Editing a Minibinder Against the Minor Capsid Protein, One Round at a Time

The target is the Minor capsid protein, in a sequence that may be only one domain of it: MIDKRMLTDSVTIKKPVGEDDWGKEAYSEPLLLSPCKFDRSFSHSGSGNHRSESNSSTVIVYHKYCPVKLDKSFVGGVVEEDGVSYVVKNIIPQYHPLTSRLLAYEIEVI
The starting binder is an 84-residue minibinder: QKSQIDKFIERVDNVLGDTKSDFKELKKKWEKISELWIKSDIPAKEAMFIIMMKEVIKDGLKSGKFREYWEYFLEYFRKRYANQ

Folding the sequences together gives this model.
């Protein structure tokens, strides 16, 4: 049982479902992922200001707080928090190292 | 050079790696560690470590093989997260 107080964030996720009638990228209805952990890490150049950003932003969702199975169909979708949108780069299911049961999803976003 | 996640793992190992602790002591240690982390607003890798650690501890205590499971888990987690 995971203490919910360690998971302090809330996001939505939606997956790409083709194009709408106007040729724009269309998405599924947003799914709430709450509680979760969203680590919005950014890397800044220490000596200069080149736009060299780390793509290490990650959402961790414990399996019991994820209402649907996340898989590769979500890649190219959108994670949103407080009106800020991120593109889903990868979905990485994380398994118990000894039993192989699903424990959580790592969602890499940019 | 030790990463932030490596330092975190070492702190947890110093608290939970004691081979003499029974289930009741491990539960208390876990609760104490959880309070510190809730107050600290932990990074995603540390949250993932805690999720995996809790499940591994549960299975290790249930099987009577806690030390073996703990050592396997630390090696597994370091290979996956520590050198990236």
């Amino acid at each position: 049982m995971i203490d919910k107080r360690m998971l302090t964030d809330s996001v939505t996720i939606k997956k790409p479902v083709g194009e709408d009638d106007w040729g724009k990228e269309a998405y599924s209805e947003p799914l709430l992922l709450s509680p979760c952990k969203f680590d919005r890490s950014f890397s800044h150049s220490g000596s200069g200001n080149h736009r060299s950003e780390s793509n290490s932003s990650t959402v961790i969702v414990y399996h019991k707080y994820c209402p649907v199975k996340l898989d590769k169909s979500f890649v190219g979708g959108v994670v949103e928090e407080d009106g800020v949108s991120y593109v889903v780069k990868n979905i990485i299911p994380q398994y118990h190292p000894l039993t192989s049961r699903l424990l959580a999803y790592e969602i890499e976003v940019i | 050079q030790k990463s932030q996640i490596d330092k975190f793992i070492e702190r947890v190992d110093n608290v939970l790696g004691d081979t003499k602790s029974d289930f009741k002591e491990l539960k208390k240690k876990w609760e104490k560690i959880s309070e510190l982390w809730i107050k600290s607003d932990i990074p995603a890798k540390e949250a993932m470590f805690i999720i995996m650690m809790k499940e591994v501890i549960k299975d290790g205590l249930k099987s009577g093989k806690f030390r073996e499971y703990w050592e396997y888990f630390l090696e597994y987690f370091r290979k996956r997260y520590a050198n990236q």

The structures and verdicts below are all computed: each reports how a structure prediction model sees the interface, and none was measured in a lab.

Round 1 paired E35D + A44L, and the calculation disfavored the pair, so the starting design remained the running best. Binder Glu35, in helix 2, had no steady contact with the target. Ala44, at the start of helix 3, packed against target Asp39, Thr58 and Ile60, and its backbone hydrogen-bonded to Asp39. With both substitutions in place, the model could not settle on a trustworthy position for either residue. One plausible reason is size, since leucine is much bulkier than the alanine that had fitted closely there, but the pair doesn't separate the two effects.

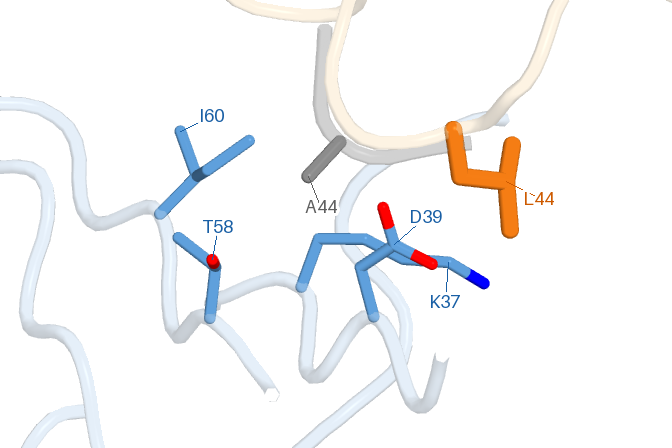
Close-up of A44L, with the old side chain in gray, the new one in orange and target residues Lys37, Asp39, Thr58 and Ile60 in blue. Dashes in these pictures mark polar contacts in a single prediction; some don't hold up in repeat predictions, and the text doesn't count them.

Round 2 combined D41E + E55R, which was predicted to weaken binding; the starting design stayed in place. Asp41 sits in the loop before helix 3, where it formed a salt bridge with target Lys37. Glutamate kept that bridge but came close to target Asp9, which carries the same charge. In helix 3, Glu55 had hydrogen-bonded to target Tyr62, bridged to Arg101 and packed on Leu103. Arginine kept only the Leu103 packing, and neighboring binder Asp59 lost its own salt bridge with Arg101. A likely factor is that arginine brings a positive charge toward a target residue that is already positive.

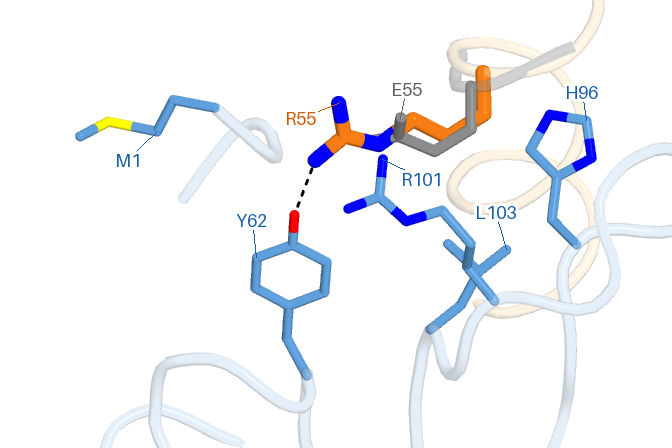
Close-up of E55R, with target residues Met1, Tyr62, His96, Arg101 and Leu103.

Round 3 tried M52Y + Y72D, and the complex was predicted to be strongly destabilized. The running best did not change. Met52, in helix 3, had packed on target Gln94 and Leu103, while Tyr72, in helix 4, had covered Pro97 and Leu98. Neither replacement was placed with any confidence. Aspartate is short and offers little nonpolar surface to a proline and a leucine, which may have contributed, though the tyrosine at 52 could equally be responsible.

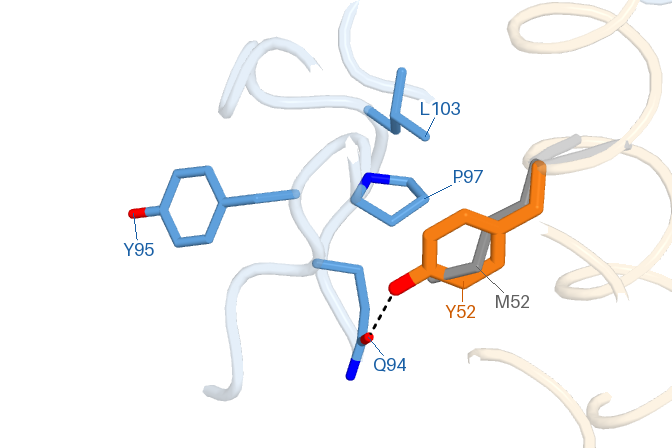
Close-up of M52Y, with target residues Gln94, Tyr95, Pro97 and Leu103.

Round 4 made a single substitution, S40E, and the calculation favored it, so S40E was carried forward. Residue 40 lies in the loop after helix 2. Serine had no steady contact with the target there, and neither did glutamate. The gain therefore belongs to this one change, but the contacts offer no explanation for it.

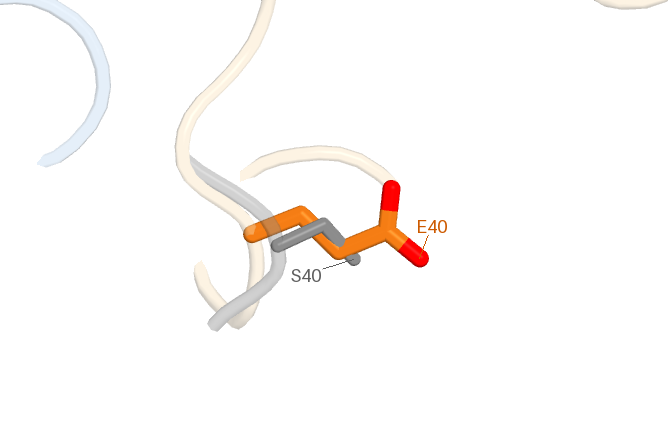
Close-up of S40E, where no target residue is close enough to be drawn.

Round 5 joined I38A + A47L. The pair was predicted to strengthen binding, and both changes entered the running best. In helix 2, Ile38 had packed on target Arg5; alanine made only slight contact with Asp3 and Arg5. In helix 3, Ala47 had rested on Met6 and Lys37, and leucine kept both while reaching Ile60 as well. Around them, the backbone of Glu40 gained a hydrogen bond to Lys37, whereas Asp41 lost its salt bridge and Ile42 its backbone hydrogen bond to that same lysine. Leucine's larger nonpolar surface probably helped, but the share owed to I38A is unknown.

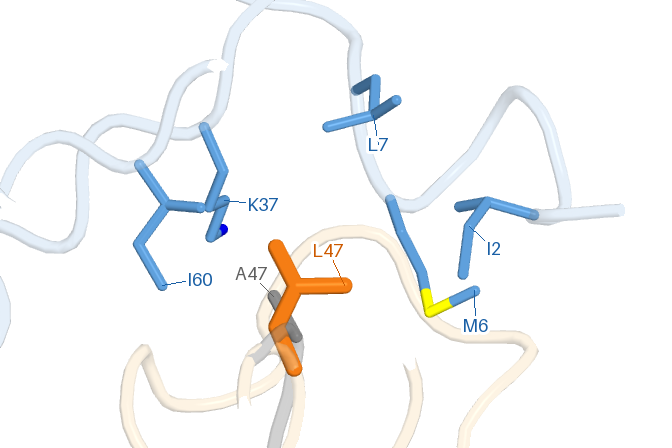
Close-up of A47L, with target residues Ile2, Met6, Leu7, Lys37 and Ile60.

Round 6 put I50H + M52K together, and the calculation strongly disfavored them; the running best was kept. Ile50, in helix 3, had lightly touched target Ile2 and Met6, and histidine packed on Met6. Lysine at 52 held the methionine's packing on Gln94 and Pro97 and added a hydrogen bond to Gln94. Elsewhere, binder Trp37 lost its packing on Met6, and Ile51 lost Ile2. Putting a more polar histidine beside these nonpolar residues may have been costly, but the contacts alone don't account for so large a drop.

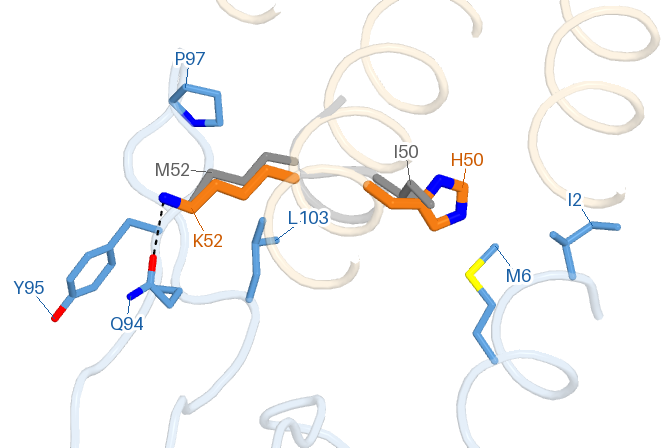
Close-up of M52K and I50H, with target residues Ile2, Met6, Gln94, Tyr95, Pro97 and Leu103.

Round 7 set M48I + M52K side by side. The prediction was a much less stable complex, and neither change was kept. Met48, in helix 3, had packed on target Gln94 and Glu106; isoleucine kept both and added Ile60. Lysine at 52 again gained its hydrogen bond to Gln94. Two salt bridges also appeared, from Asp41 to Lys37 and from Asp59 to Arg101, while Tyr81 lost a hydrogen bond to Gln94. On contacts alone this looks like a fair trade, so the large loss goes unexplained.

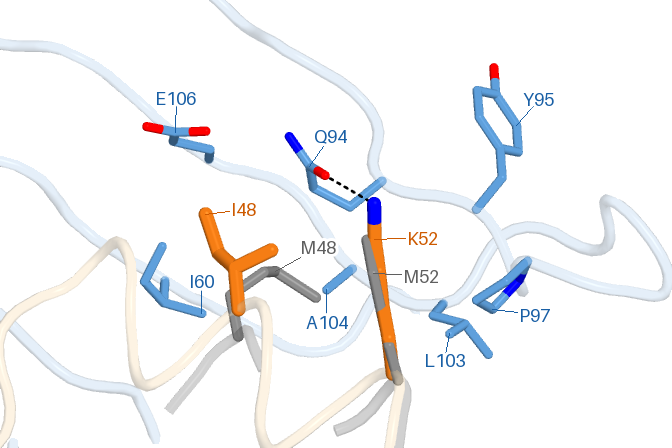
Close-up of M52K and M48I, with target residues Ile60, Gln94, Tyr95, Pro97, Leu103, Ala104 and Glu106.

Round 8 tested W37F + R80V, a pair predicted to weaken binding, and the running best stood. In helix 2, phenylalanine packed on target Met6 just as Trp37 had. In helix 4, Arg80 had hydrogen-bonded to Gln94, and valine had no steady contact at all. Nearby Tyr81 lost its hydrogen bond to Gln94 too. Valine's side chain cannot form hydrogen bonds, which may be part of the cost, although W37F was never tested apart from it.

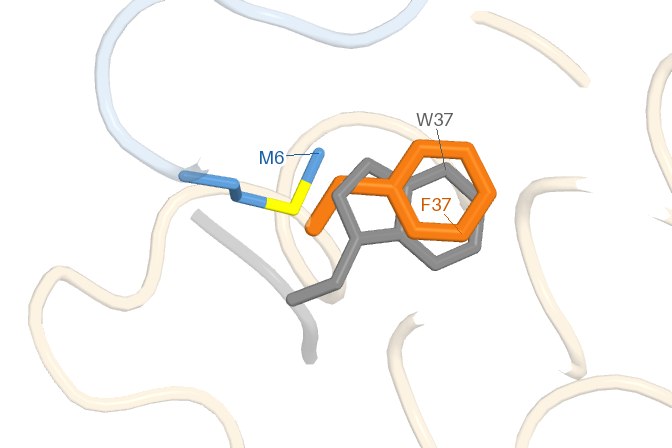
Close-up of W37F, with target residue Met6.

Round 9 brought in D41E + L47W, and the calculation came out strongly against the pair. The running best held. Glutamate at 41 formed a salt bridge with target Lys37, where aspartate had made only slight contact. Tryptophan at 47 packed on Leu7, Lys37 and Ile60, and its side chain hydrogen-bonded to the backbone of Met6. Meanwhile, Met52 lost its packing on both Gln94 and Pro97. Tryptophan's bulk may have disturbed the surrounding fit, but that remains a guess, since new contacts formed at both edited positions.

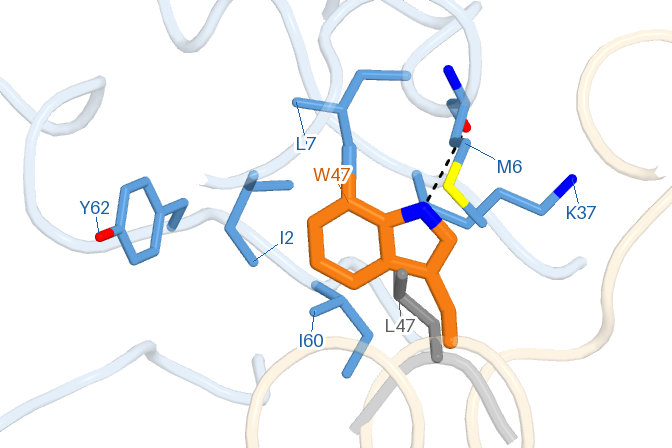
Close-up of L47W, with target residues Ile2, Met6, Leu7, Lys37, Ile60 and Tyr62.

Round 10 introduced two aromatic residues in helix 3, I50Y + M52W, and was predicted to destabilize the complex severely. Both were dropped. Tyrosine at 50 packed on target Met6. Tryptophan at 52 packed on Gln94 and Leu103 and hydrogen-bonded to the backbone of Tyr95, but gave up the methionine's packing on Pro97. Binder Phe73 lost Pro97 as well. Two larger side chains may simply have been hard to accommodate, though the contacts don't say which one mattered more.

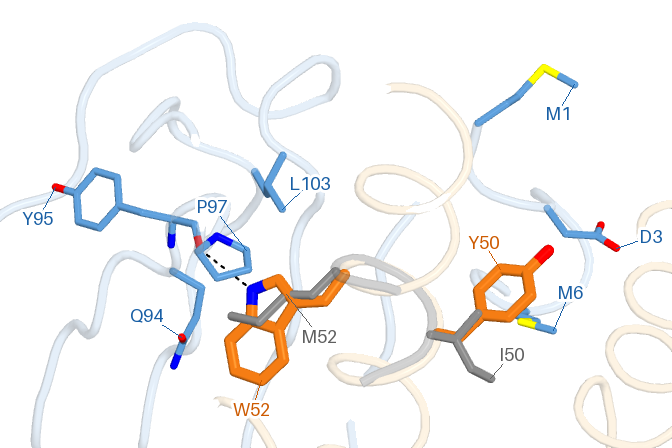
Close-up of M52W and I50Y, with target residues Met1, Asp3, Met6, Gln94, Tyr95, Pro97 and Leu103.

Round 11 combined K58E + Y72R, and the calculation favored the result, so both joined the running best. Lys58, in helix 3, had sat close to target Arg101, which has the same charge; glutamate's side chain instead hydrogen-bonded to the backbone of Met1. In helix 4, arginine at 72 kept the packing on Leu98 but lost Pro97. Binder Glu35 now formed a salt bridge with Arg5, though it also lay near the like-charged Asp3, and Asp41 regained its bridge to Lys37. Relief of the repulsion near Arg101 is a reasonable partial explanation; the contribution of Y72R can't be isolated.

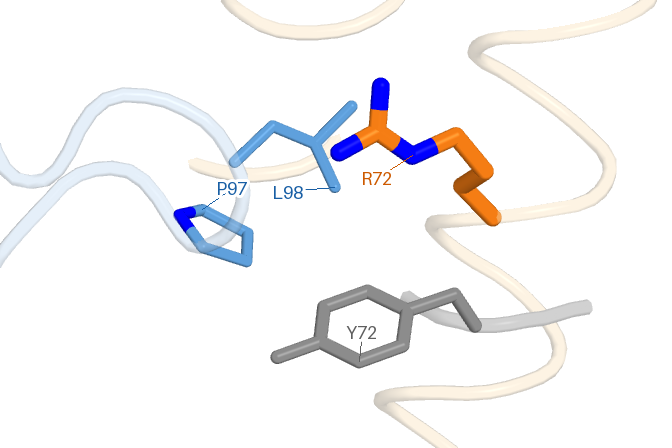
Close-up of Y72R, with target residues Pro97 and Leu98.

Round 12 changed one residue, E35K, and the predicted binding became far weaker. Glu35 was retained. It had just acquired its salt bridge with target Arg5, and lysine was left with no steady contact. Packing also disappeared between Ala38 and Asp3, Met52 and Pro97, and Val56 and Leu98. Because E35K stood alone, the loss can be assigned to it, and the likely reason is charge: lysine is positive, like Arg5, so the attraction is gone.

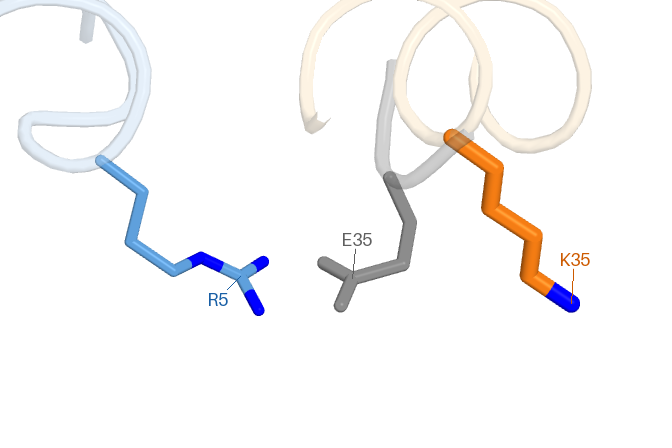
Close-up of E35K, with target residue Arg5.

Round 13 tried D41P + Y76F, which the calculation disfavored, leaving the running best as it was. Proline at 41 had no steady contact with the target, so the salt bridge with Lys37 was lost, and so was the backbone hydrogen bond from neighboring Ile42 to the same lysine. In helix 4, phenylalanine packed on Pro97 much as Tyr76 had. The loss of a charged partner for Lys37 is the more visible change, but the two substitutions were not separated.

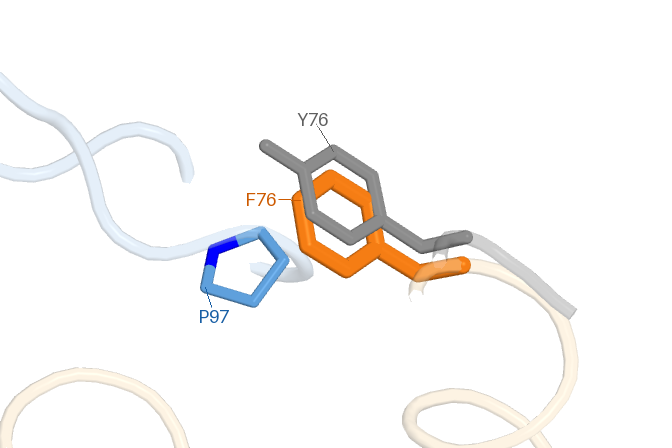
Close-up of Y76F, with target residue Pro97.

Round 14 paired L47M + E55S and was predicted to weaken binding greatly; neither was adopted. Methionine at 47 kept the leucine's packing on target Met6 and Lys37. Serine at 55 kept only Leu103, losing the hydrogen bond to Tyr62 and the salt bridge with Arg101. Glu35 also lost its bridge to Arg5. Serine carries no charge to pair with Arg101, which probably contributed, though L47M may have played a part.

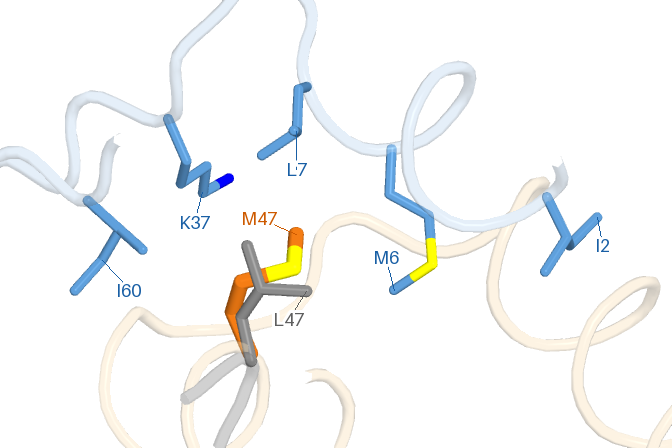
Close-up of L47M, with target residues Ile2, Met6, Leu7, Lys37 and Ile60.

Round 15 put F8Y + M52K into the design, and the complex was predicted to become more stable. Both were carried forward. Residue 8, in helix 1, had no steady contact with the target before or after. At 52, lysine kept the packing on Gln94 and Pro97 and added a hydrogen bond to Gln94, as it had in two earlier pairs that fared badly. A polar group facing a polar glutamine is a sensible inference for the gain, but F8Y could also have contributed.

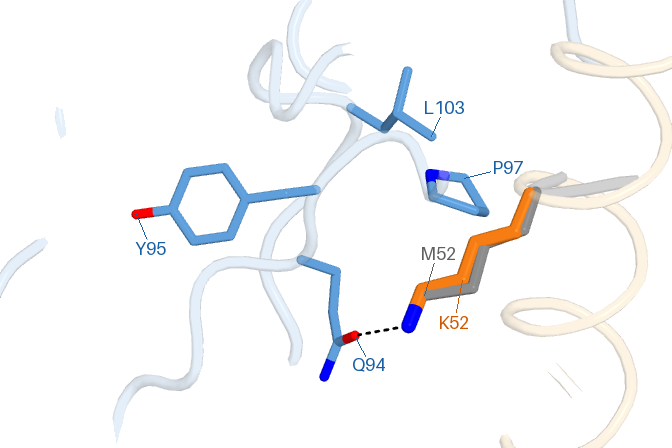
Close-up of M52K, with target residues Gln94, Tyr95, Pro97 and Leu103.

Round 16 joined I9V + I42F, and the calculation favored the pair, which became part of the running best. Residue 9, in helix 1, did not steadily touch the target in either form. In the loop, phenylalanine at 42 packed on Met6 and kept the backbone hydrogen bond to Lys37, just as isoleucine had. The one new contact was from the side chain of Glu55 to the backbone of Met1. That leaves the improvement only thinly explained.

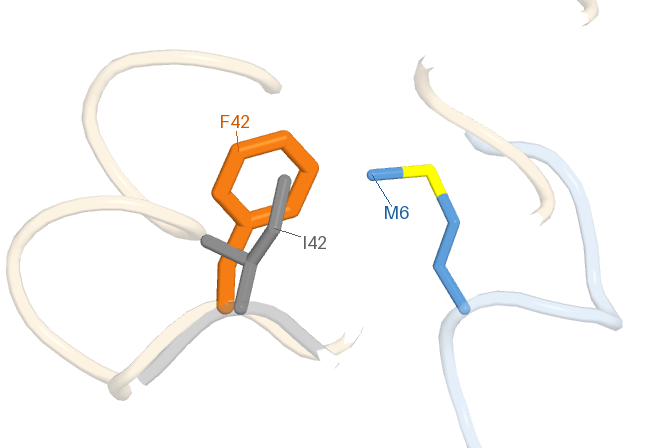
Close-up of I42F, with target residue Met6.

Round 17 revisited helix 3 with M48I + I50H, a pair predicted to weaken binding, so it was set aside. Isoleucine at 48 held on to target Ile60 and Gln94 but lost Ala104 and Glu106, which the longer methionine had reached. Histidine at 50 packed on Met6. The backbone hydrogen bond from Phe42 to Lys37 and the one from Glu55 to Met1 both vanished. Isoleucine's shorter reach fits the lost packing, but the pair doesn't show which change cost more.

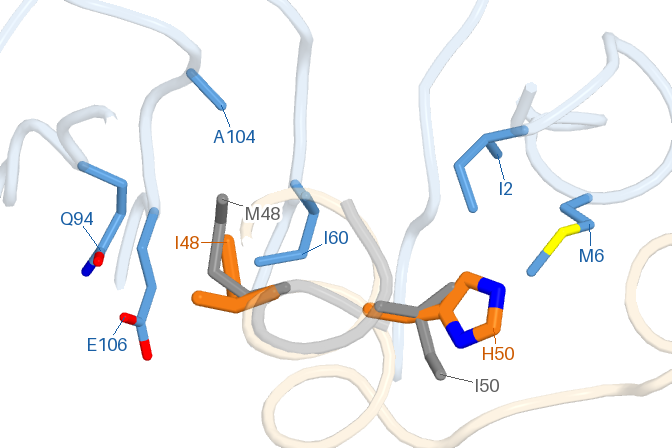
Close-up of M48I and I50H, with target residues Ile2, Met6, Ile60, Gln94, Ala104 and Glu106.

Round 18 tested I50H on its own, and the calculation disfavored it, so Ile50 stayed. Isoleucine had touched target Met6 only lightly; histidine made no steady contact. The salt bridge between Glu35 and Arg5 was lost, as was the Phe42 backbone hydrogen bond to Lys37. Here the loss belongs to I50H alone, and histidine's greater polarity next to a nonpolar methionine is a plausible cause.

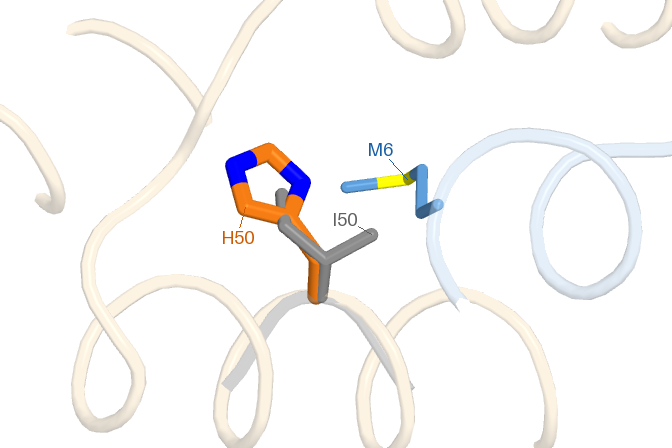
Close-up of I50H, with target residue Met6.

The overall best was therefore the design from round 16, which carries S40E, I38A, A47L, K58E, Y72R, F8Y, M52K, I9V and I42F. The calculation favored it by a large margin over the start, and the model was confident in its interface: QKSQIDKYVERVDNVLGDTKSDFKELKKKWEKISELWAKEDFPAKELMFIIKMKEVIEDGLKSGKFREYWERFLEYFRKRYANQ

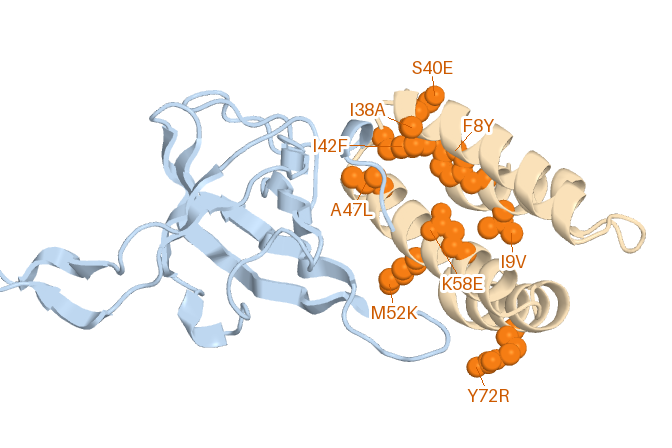
The whole final complex, with the target in pale blue, the binder in pale orange and the side chains that differ from the start shown as orange spheres.

What does this target want from a binder? The predictions favor a helix 3 that is nonpolar where it meets Met6, Ile60 and Ala104, and charged or polar around its edges. Position 44 seems to call for a small residue: alanine packs closely by Asp39, Thr58 and Ile60, and leucine was disfavored, though only in a pair. Leucine at 47 and methionine at 48 are the best choices seen so far, but their alternatives were also tested only in pairs. Isoleucine at 50 has firmer support, because histidine was disfavored even alone.

Charge placement matters just as much. The clearest case is position 35, where glutamate can pair with target Arg5 and lysine alone was strongly disfavored. Glutamate at 55 and aspartate at 59 both engage Arg101, and both replacements tried at 55 gave up that bridge and came out worse, each alongside another change. Aspartate at 41 suits Lys37, yet glutamate could form the same bridge and still sat in losing pairs, so the bridge isn't the whole story. Glutamate at 58 avoids placing a positive charge near Arg101.

Around Gln94, Pro97 and Leu98, the predictions favor side chains that combine length with some polarity. Lysine at 52 and arginine at 72 fit that description, although both were adopted in pairs, and lysine at 52 also appeared in two pairs that lost badly. Tyr69, Phe73 and Tyr76 supply nonpolar cover for Pro97 and Leu98. Glutamate at 40 helped on its own for reasons the contacts don't reveal.

The things to avoid are positive charges facing Arg5 or Arg101, a polar residue at 50 and, more tentatively, large aromatics at 47, 50 or 52. New contacts are also a poor guide by themselves: several disfavored pairs gained hydrogen bonds or salt bridges.